Designing a nanobody against a HigA antitoxin

The target was an addiction module antidote protein of the HigA family, from bacteria of the Telluria group. The site of interest was a mostly helical surface, where hydrophobic side chains sit among several glutamates and beside a short loop.

Target sequence: MRTRLEEIHPGEILLAEFLQPLGLTISQLAQEIEVGQEVLATVVDRREAITADLAQRLGKRFKVSAQFWLNLQAEYDKRMLLGHLLP

Starting nanobody sequence: QVQLVESGGGLVQAGGSLRLSCAASGFTFSINIMWWYRQAPGKEREWVAAISGISGRTWYADSVKGRFTISRDNAKNTVYLQMNSLKPEDTAVYYCNVMGYSPDVPSGNYWGQGTQVTVSA

Predicted complex (target, then binder):
């Protein structure tokens, strides 16, 4: 299995900078922002992108802009495209 | 008002080192993720490194990993980029950045004016 360099997925930021410091579980956040647990779980697991709707809900809950989450996603997508072209 | 001021750029020969600084003010520095980007002539701005505010985790672009080190001094509201083993391909204007996501940073991207790094062959 080839080793890939670290990538900054928005789910990593959500986990490390929001959930963990606040002691907030995925289940609790899902309930608070009224989304399915699987929606958040797949983002935290780096399996799915943050959608515009999720970015809005996260922005409201954590008092940040939706654009913050969308910018993180755009940067990740750009890096993943470059990574696919290189190997 | 969010302000970011980069410094430390200059002309250096390949293989050399430079240390960039970004002095920040107008927001709660210690909780915000700080980023370094760069832009070479004719190219899109690209991400270089990031350092989290709370967890202290660092991330690097493939092209600089092992050569560059990002760090922060929360007491001085300053983020640094130590650049070693510089290559001509590292020639660019380097920008620090914060994305507003805390209560005291309005939404949006905030950029410094940039500092020029030129690496001669």
């Amino acid at each position: 299995m080839r080793t890939r360099l670290e990538e900054i997925h928005p789910g990593e930021i959500l986990l490390a900078e929001f959930l963990q410091p606040l002691g907030l579980t995925i289940s609790q956040l899902a309930q608070e922002i009224e989304v399915g647990q699987e929606v958040l779980a797949t983002v935290v697991d780096r399996r799915e992108a943050i959608t515009a709707d999720l970015a809005q809900r996260l922005g409201k809950r954590f008092k940040v802009s939706a654009q913050f989450w969308l910018n993180l996603q755009a940067e990740y997508d750009k890096r993943m495209l470059l990574g696919h072209l290189l190997p | 008002q969010v302000q970011l001021v980069e410094s430390g750029g200059g002309l250096v020969q390949a293989g050399g080192s430079l240390r960039l600084s970004c002095a920040a003010s107008g927001f709660t520095f210690s909780i915000n993720i700080m980023w370094w980007y760069r832009q070479a002539p004719g190219k899109e701005r690209e991400w270089v490194a990031a350092i989290s505010g709370i967890s202290g985790r660092t991330w690097y672009a493939d092209s600089v990993k092992g050569r560059f080190t990002i760090s922060r001094d929360n007491a001085k509201n300053t983020v640094y980029l130590q650049m070693n083993s510089l290559k001509p391909e590292d020639t660019a204007v380097y920008y620090c950045n914060v994305m507003g996501y805390s209560p005291d940073v309005p939404s949006g991207n905030y950029w410094g004016q940039g500092t020029q790094v030129t690496v001669s062959a």

Every structure and effect described here was predicted, and no binding measurements were involved. Residues are numbered sequentially along each chain, without an antibody numbering scheme. Each variant was built on the best design so far, called the parent, and all mutations were in the nanobody. The starting design had no reliable placement on the target.

When Ser52→Asn + Ser102→Asp was introduced into the starting design, predicted binding declined. These mutations put a larger polar group in CDR2 and a negative charge in CDR3, two of the nanobody's three binding loops. Neither design could be placed with confidence, so contacts could not explain the decline.

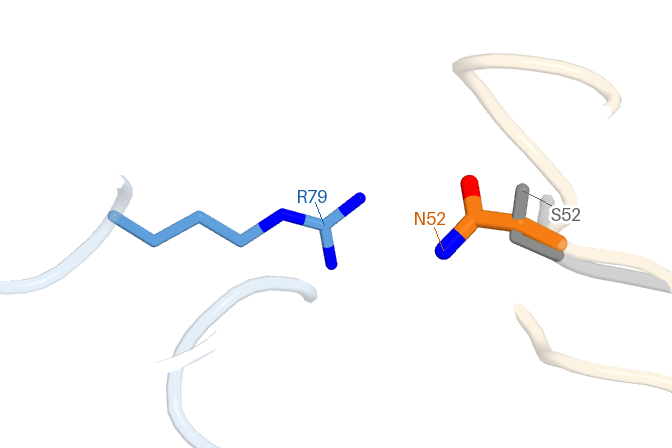
Ser52→Asn near target Arg79, with the parent laid onto the variant's pose, the old side chain in gray, the new one in orange and the target residue in blue. Only one of the repeated predictions is pictured each time, with dashes for its possible hydrogen bonds; the text counts only contacts that most of the models share.

The Trp59→Asn + Tyr101→Leu variant was predicted to bind less tightly than the parent. It gave up one aromatic ring in CDR2 and another in CDR3. Its position on the target was also uncertain, and neither mutation could be singled out.

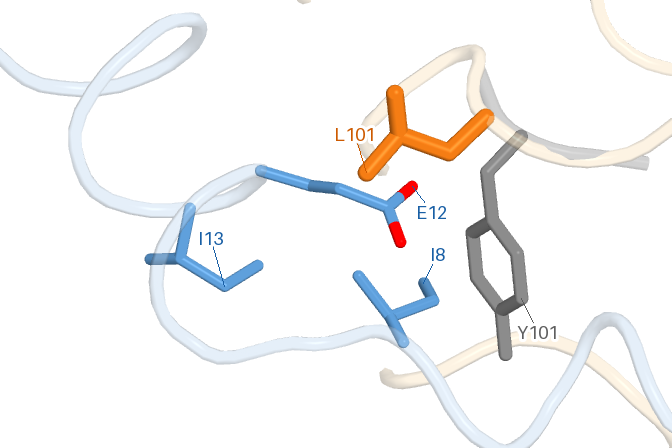
Tyr101→Leu near target Ile8, Glu12 and Ile13, with the parent laid onto the variant's pose.

Computed binding by Tyr101→Val + Ser107→His trailed that of the parent. Within CDR3, a short branched side chain replaced a ring, and a ring replaced a small hydroxyl group. No dependable pose emerged to interpret, and the starting design remained the parent.

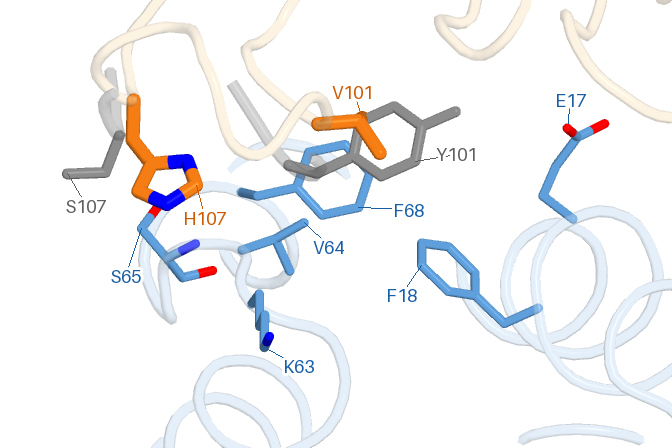
Tyr101→Val + Ser107→His, with target Glu17, Phe18, Lys63, Val64, Ser65 and Phe68.

With Gly100→Pro + Tyr101→Met, the hold on the target was expected to strengthen. The nanobody now had a credible pose, in which Met101 of CDR3 lay against the target's Phe18 and Phe68, while Pro100 only grazed Phe68. Methionine is flexible and hydrophobic, which suits it to fitting between aromatic rings, and proline may have helped by stiffening the loop. Their contributions could not be separated, and both were carried forward.

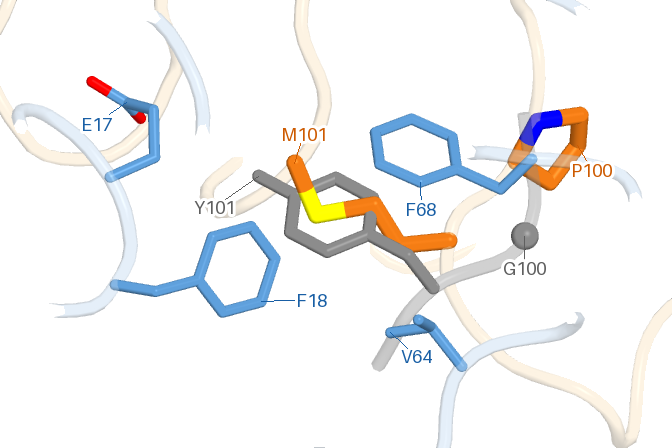
Gly100→Pro + Tyr101→Met, with target Glu17, Phe18, Val64 and Phe68.

When Ile33→Val + Ser55→Asp went into this new parent, modelled binding fell sharply. In the parent, Ile33 of CDR1 rested on target Ile13, and Ser55 of CDR2 hydrogen-bonded to target Glu17 through both its backbone and its side chain. The variant had no trustworthy pose. Aspartate would probably repel that glutamate, and the shorter valine may have loosened the packing.

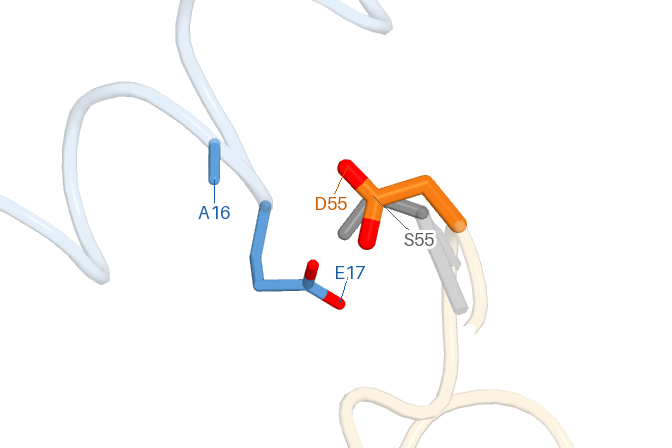
Ser55→Asp near target Ala16 and Glu17, with the variant laid onto the parent's pose.

The Pro100→Val + Gly108→Tyr variant was computed to bind less tightly than the parent. Both CDR3 residues had made only light contact, Pro100 with target Phe68 and Gly108 with target Asn71, yet the placement became uncertain. Proline restricts a backbone and glycine frees it, so an altered loop shape was a possible cause.

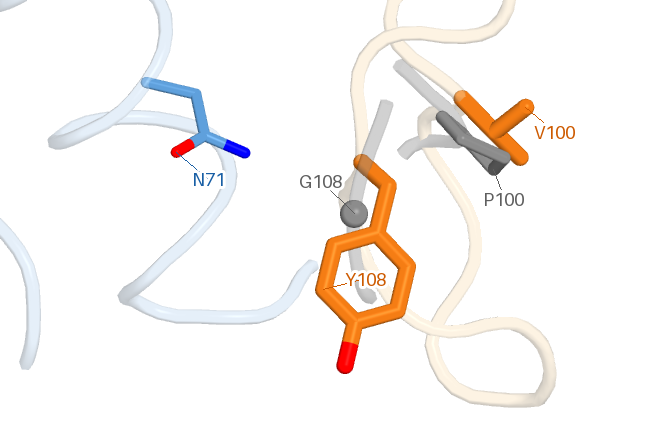
Pro100→Val + Gly108→Tyr, with target Asn71.

Predicted binding by Pro103→Leu surpassed that of the parent. Proline at this CDR3 position had packed only against target Lys63, whereas leucine extended along the target's loop to Val64 and Ser65 as well. The longer hydrophobic side chain probably buried more of that surface. Leu103 was kept.

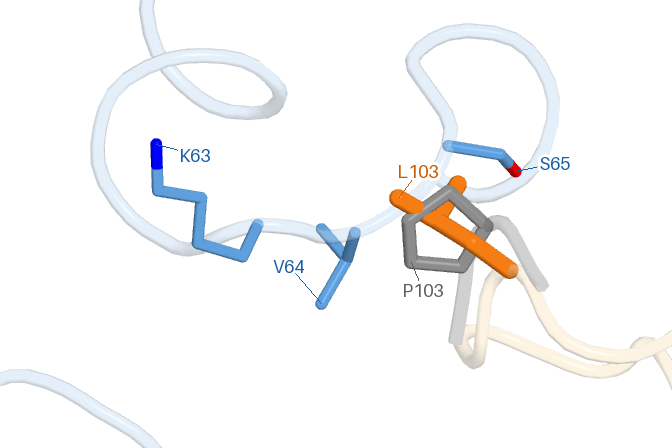
Pro103→Leu, with target Lys63, Val64 and Ser65.

With Trp59→Asn + Met101→Glu, binding was expected to weaken greatly. The parent's Trp59 covered target Ile8 and Ile13 and hydrogen-bonded to Glu12. Its Met101 nestled among target Phe18, Val64 and Phe68, with a backbone-to-backbone hydrogen bond to Ser65. The variant could not be placed reliably. Either removing the broad ring or pushing a charge into a hydrophobic patch could have been responsible.

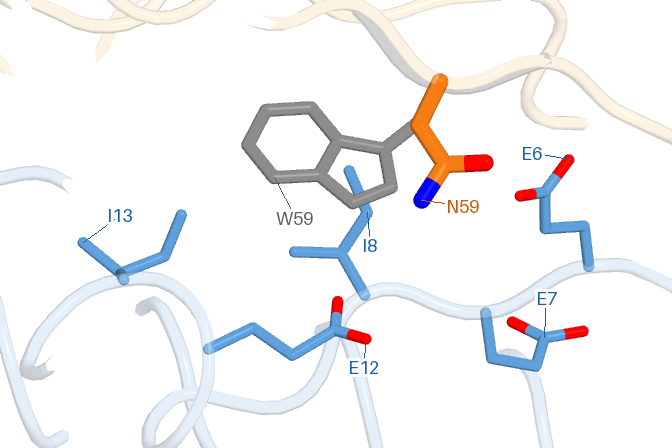
Trp59→Asn near target Glu6, Glu7, Ile8, Glu12 and Ile13, with the variant laid onto the parent's pose.

When Asn109→Thr was introduced, predicted binding held steady. This CDR3 residue traded a glancing contact with target Glu75 for one with Asn71. Swapping small polar side chains at such a lightly engaged position seemed to matter little, and the parent kept its asparagine.

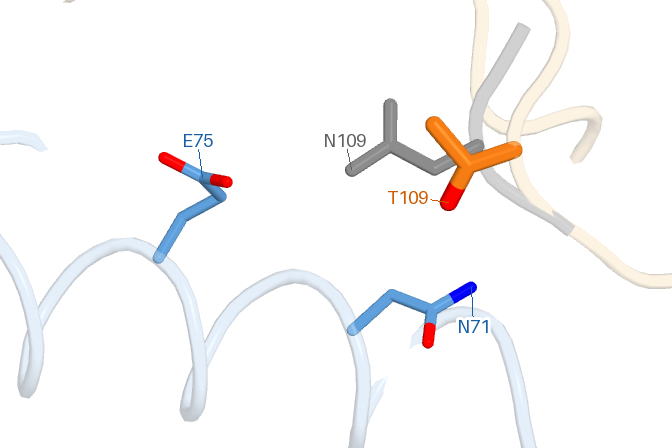
Asn109→Thr, with target Asn71 and Glu75.

The Ser52→Lys variant was predicted to bind far less tightly than the parent. Ser52 had sat against target Glu17 and hydrogen-bonded to it, and with lysine there was no longer a convincing pose. A positive charge beside a glutamate looks attractive, but a salt bridge needs room, and this part of CDR2 probably had too little for so long a side chain.

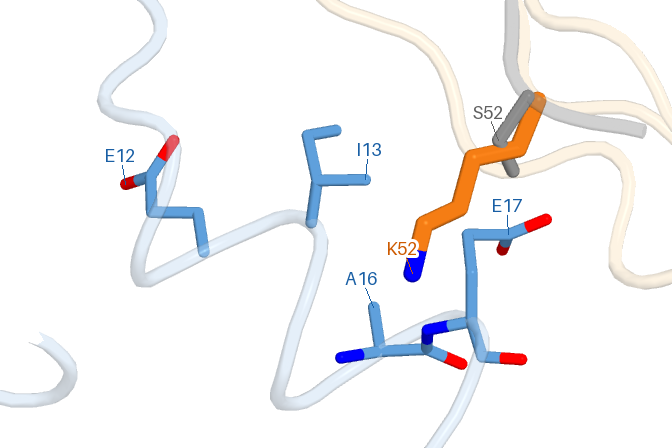
Ser52→Lys near target Glu12, Ile13, Ala16 and Glu17, with the variant laid onto the parent's pose.

Modelled binding by Ser52→Gly exceeded that of the parent. Glycine gave up the hydrogen bond and only brushed target Glu17, but new packing appeared elsewhere: the nanobody's Ile33, Trp59 and Met99 met the target's Glu17, Ala16 and Leu72, respectively. Removing the side chain may have let the surfaces settle closer. That reading also fit the setback with lysine and, less directly, the early pair containing Asn52. Gly52 joined the parent.

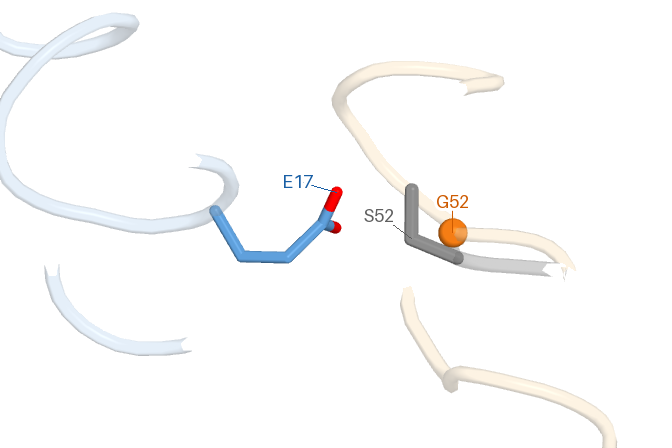
Ser52→Gly, with target Glu17.

With Ala50→His + Ser107→Gly, the interaction was expected to strengthen. In CDR2, Ala50 had hardly reached target Ile8, while histidine packed against it and hydrogen-bonded to the backbone of target Glu7, apparently filling spare space. In CDR3, Ser107 had leaned on target Gln67, while glycine merely skimmed Ser65, Gln67 and Asn71.

Other nanobody residues adjusted too. Ile33 reached target Phe68, Trp59 shifted its packing from target Ile8 to Glu7, and framework Lys65 formed a salt bridge with that same glutamate. Both mutations were carried forward, although this variant alone could not divide the credit.

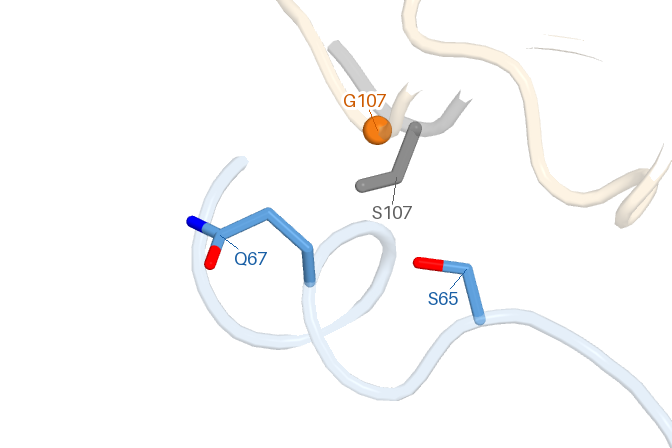
Ser107→Gly, with target Ser65 and Gln67.

When Ser55→Pro + Gly108→Tyr was introduced, computed binding dropped steeply. Ser55 had held target Glu17 through backbone and side chain, and the backbone of Gly108 had by now formed a hydrogen bond to target Asn71. The variant's pose was too uncertain to read. Proline has neither a hydroxyl nor a backbone NH to offer a glutamate, which made it a suspect, though the bulky tyrosine could also have contributed.

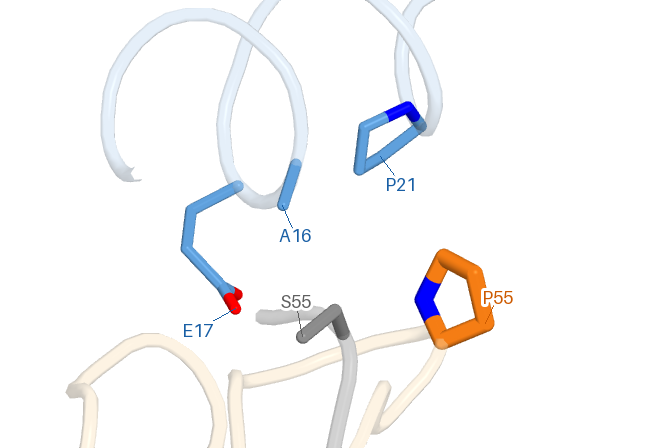
Ser55→Pro, with target Ala16, Glu17 and Pro21.

The variant carrying Gly108→Tyr alone was predicted to bind about as tightly as the parent. Tyr108 made only faint contact with target Asn71, but the neighbouring Gly107 took over the backbone hydrogen bond. The loop apparently accommodated the ring without profiting from it, and the mutation was not kept. This also pointed to Pro100→Val as the likelier problem in that earlier pairing, although the parent had since changed.

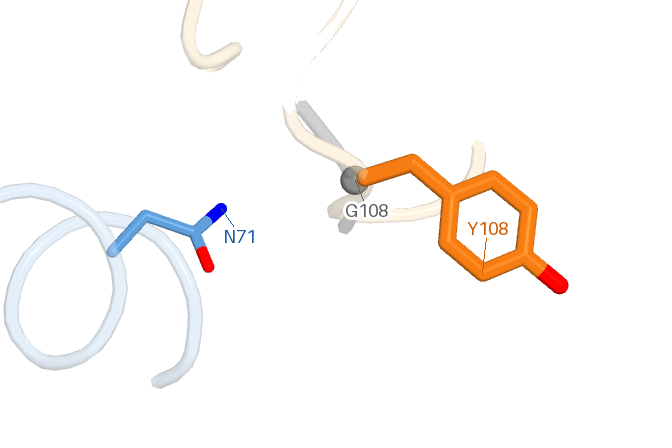
Gly108→Tyr, with target Asn71.

Predicted binding by Gly107→Ser + Gly108→Tyr fell short of the parent's. Locally, serine looked useful: it hydrogen-bonded to target Ser65, packed against Gln67 and made a backbone hydrogen bond to Asn71, which Tyr108 again only grazed. The nanobody's Ile54 also gained contact with target Phe18.

Elsewhere, however, the nanobody's Ile33 and Glu44 lost their packing against target Phe68 and Leu82, and Lys65 lost its salt bridge to target Glu7. Since Tyr108 alone had been neutral, serine was the likely cause, perhaps by tilting the nanobody at the expense of distant contacts. The parent kept both glycines.

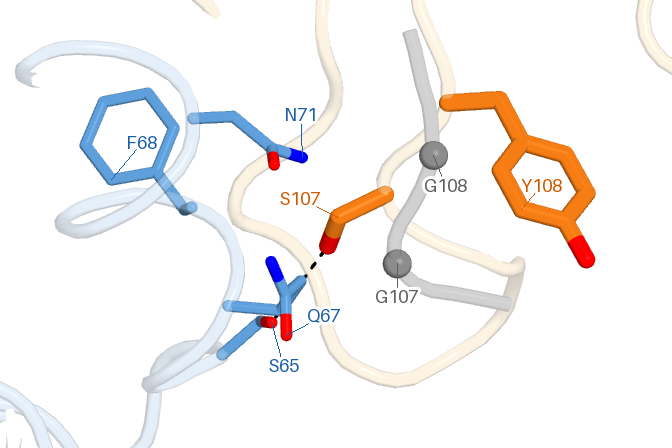
Gly107→Ser + Gly108→Tyr, with target Ser65, Gln67, Phe68 and Asn71.

With Ser55→Pro alone, binding was expected to weaken severely. Serine's hydrogen bonds to target Glu17 vanished, and proline made no consistent contact. The neighbouring Gly53 and Ile54 lost their backbone hydrogen bonds to Glu17 as well, and Ile54 came away from target Pro21.

The nanobody appeared to shift, bringing its Trp47 onto target Glu6, its His50 onto target Ile13 and its Arg45 near the like charge of target Lys78. Proline thus seemed to dismantle the whole CDR2 cradle around Glu17, enough to account for the steep drop when it was paired with Tyr108. Ser55 stayed.

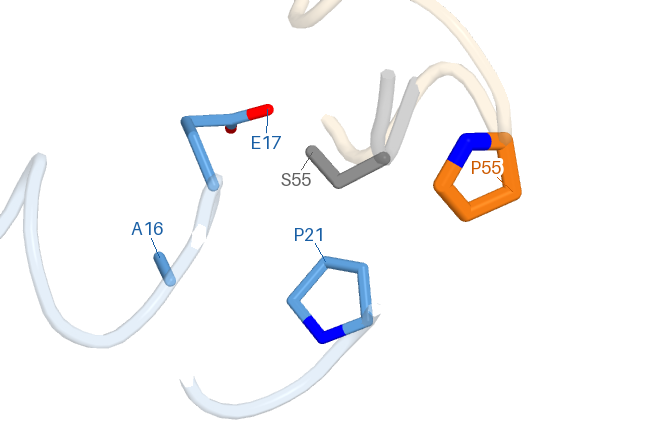
Ser55→Pro as a single mutation, with target Ala16, Glu17 and Pro21.

The best design overall carried Ala50→His + Ser52→Gly + Gly100→Pro + Tyr101→Met + Pro103→Leu + Ser107→Gly. Its predicted binding was far better than that of the starting design, and its interface was modelled with moderate confidence.

Final nanobody sequence: QVQLVESGGGLVQAGGSLRLSCAASGFTFSINIMWWYRQAPGKEREWVAHIGGISGRTWYADSVKGRFTISRDNAKNTVYLQMNSLKPEDTAVYYCNVMPMSLDVPGGNYWGQGTQVTVSA

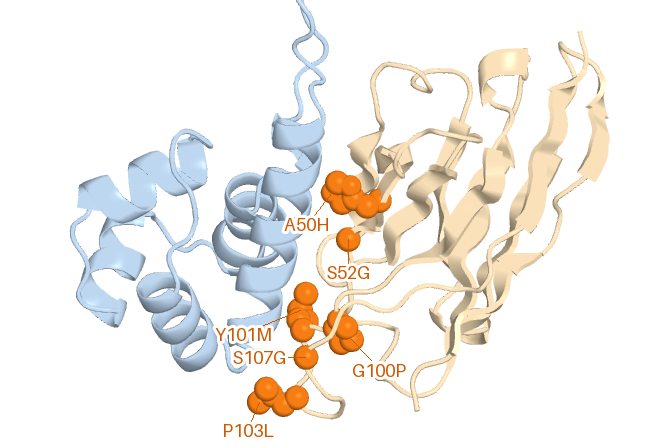
The whole final complex, with the target in pale blue, the nanobody in pale orange and the side chains that differ from the start as orange spheres.

Against this target, the predictions favored hydrophobic side chains over the nonpolar patches. In CDR3, that meant a flexible Met101 among target Phe18, Val64 and Phe68, with Pro100 beside it, Leu103 along the loop from target Lys63 to Ser65, and Met99 on target Leu72. The nanobody's Ile33 covered target Ile13, while its Trp35, Trp47 and His50 rings gathered around target Ile8.

They also favored a well-placed partner for each glutamate at the site. The backbone of nanobody residues 53 to 55 and the Ser55 hydroxyl held target Glu17. Arg57 and Trp59 engaged target Glu12, Lys65 paired with target Glu7, and Asn109 hydrogen-bonded to target Glu75, although threonine had done about as well there in an earlier parent.

Glycine was preferred at positions 52 and 107, even though serine made more local contacts. The changes to avoid, on these predictions, were a long side chain at 52 and proline at 55. Less certainly, because they were tried only in pairs, the same went for an acidic residue at 55 or 101 and for giving up Trp59 or Pro100.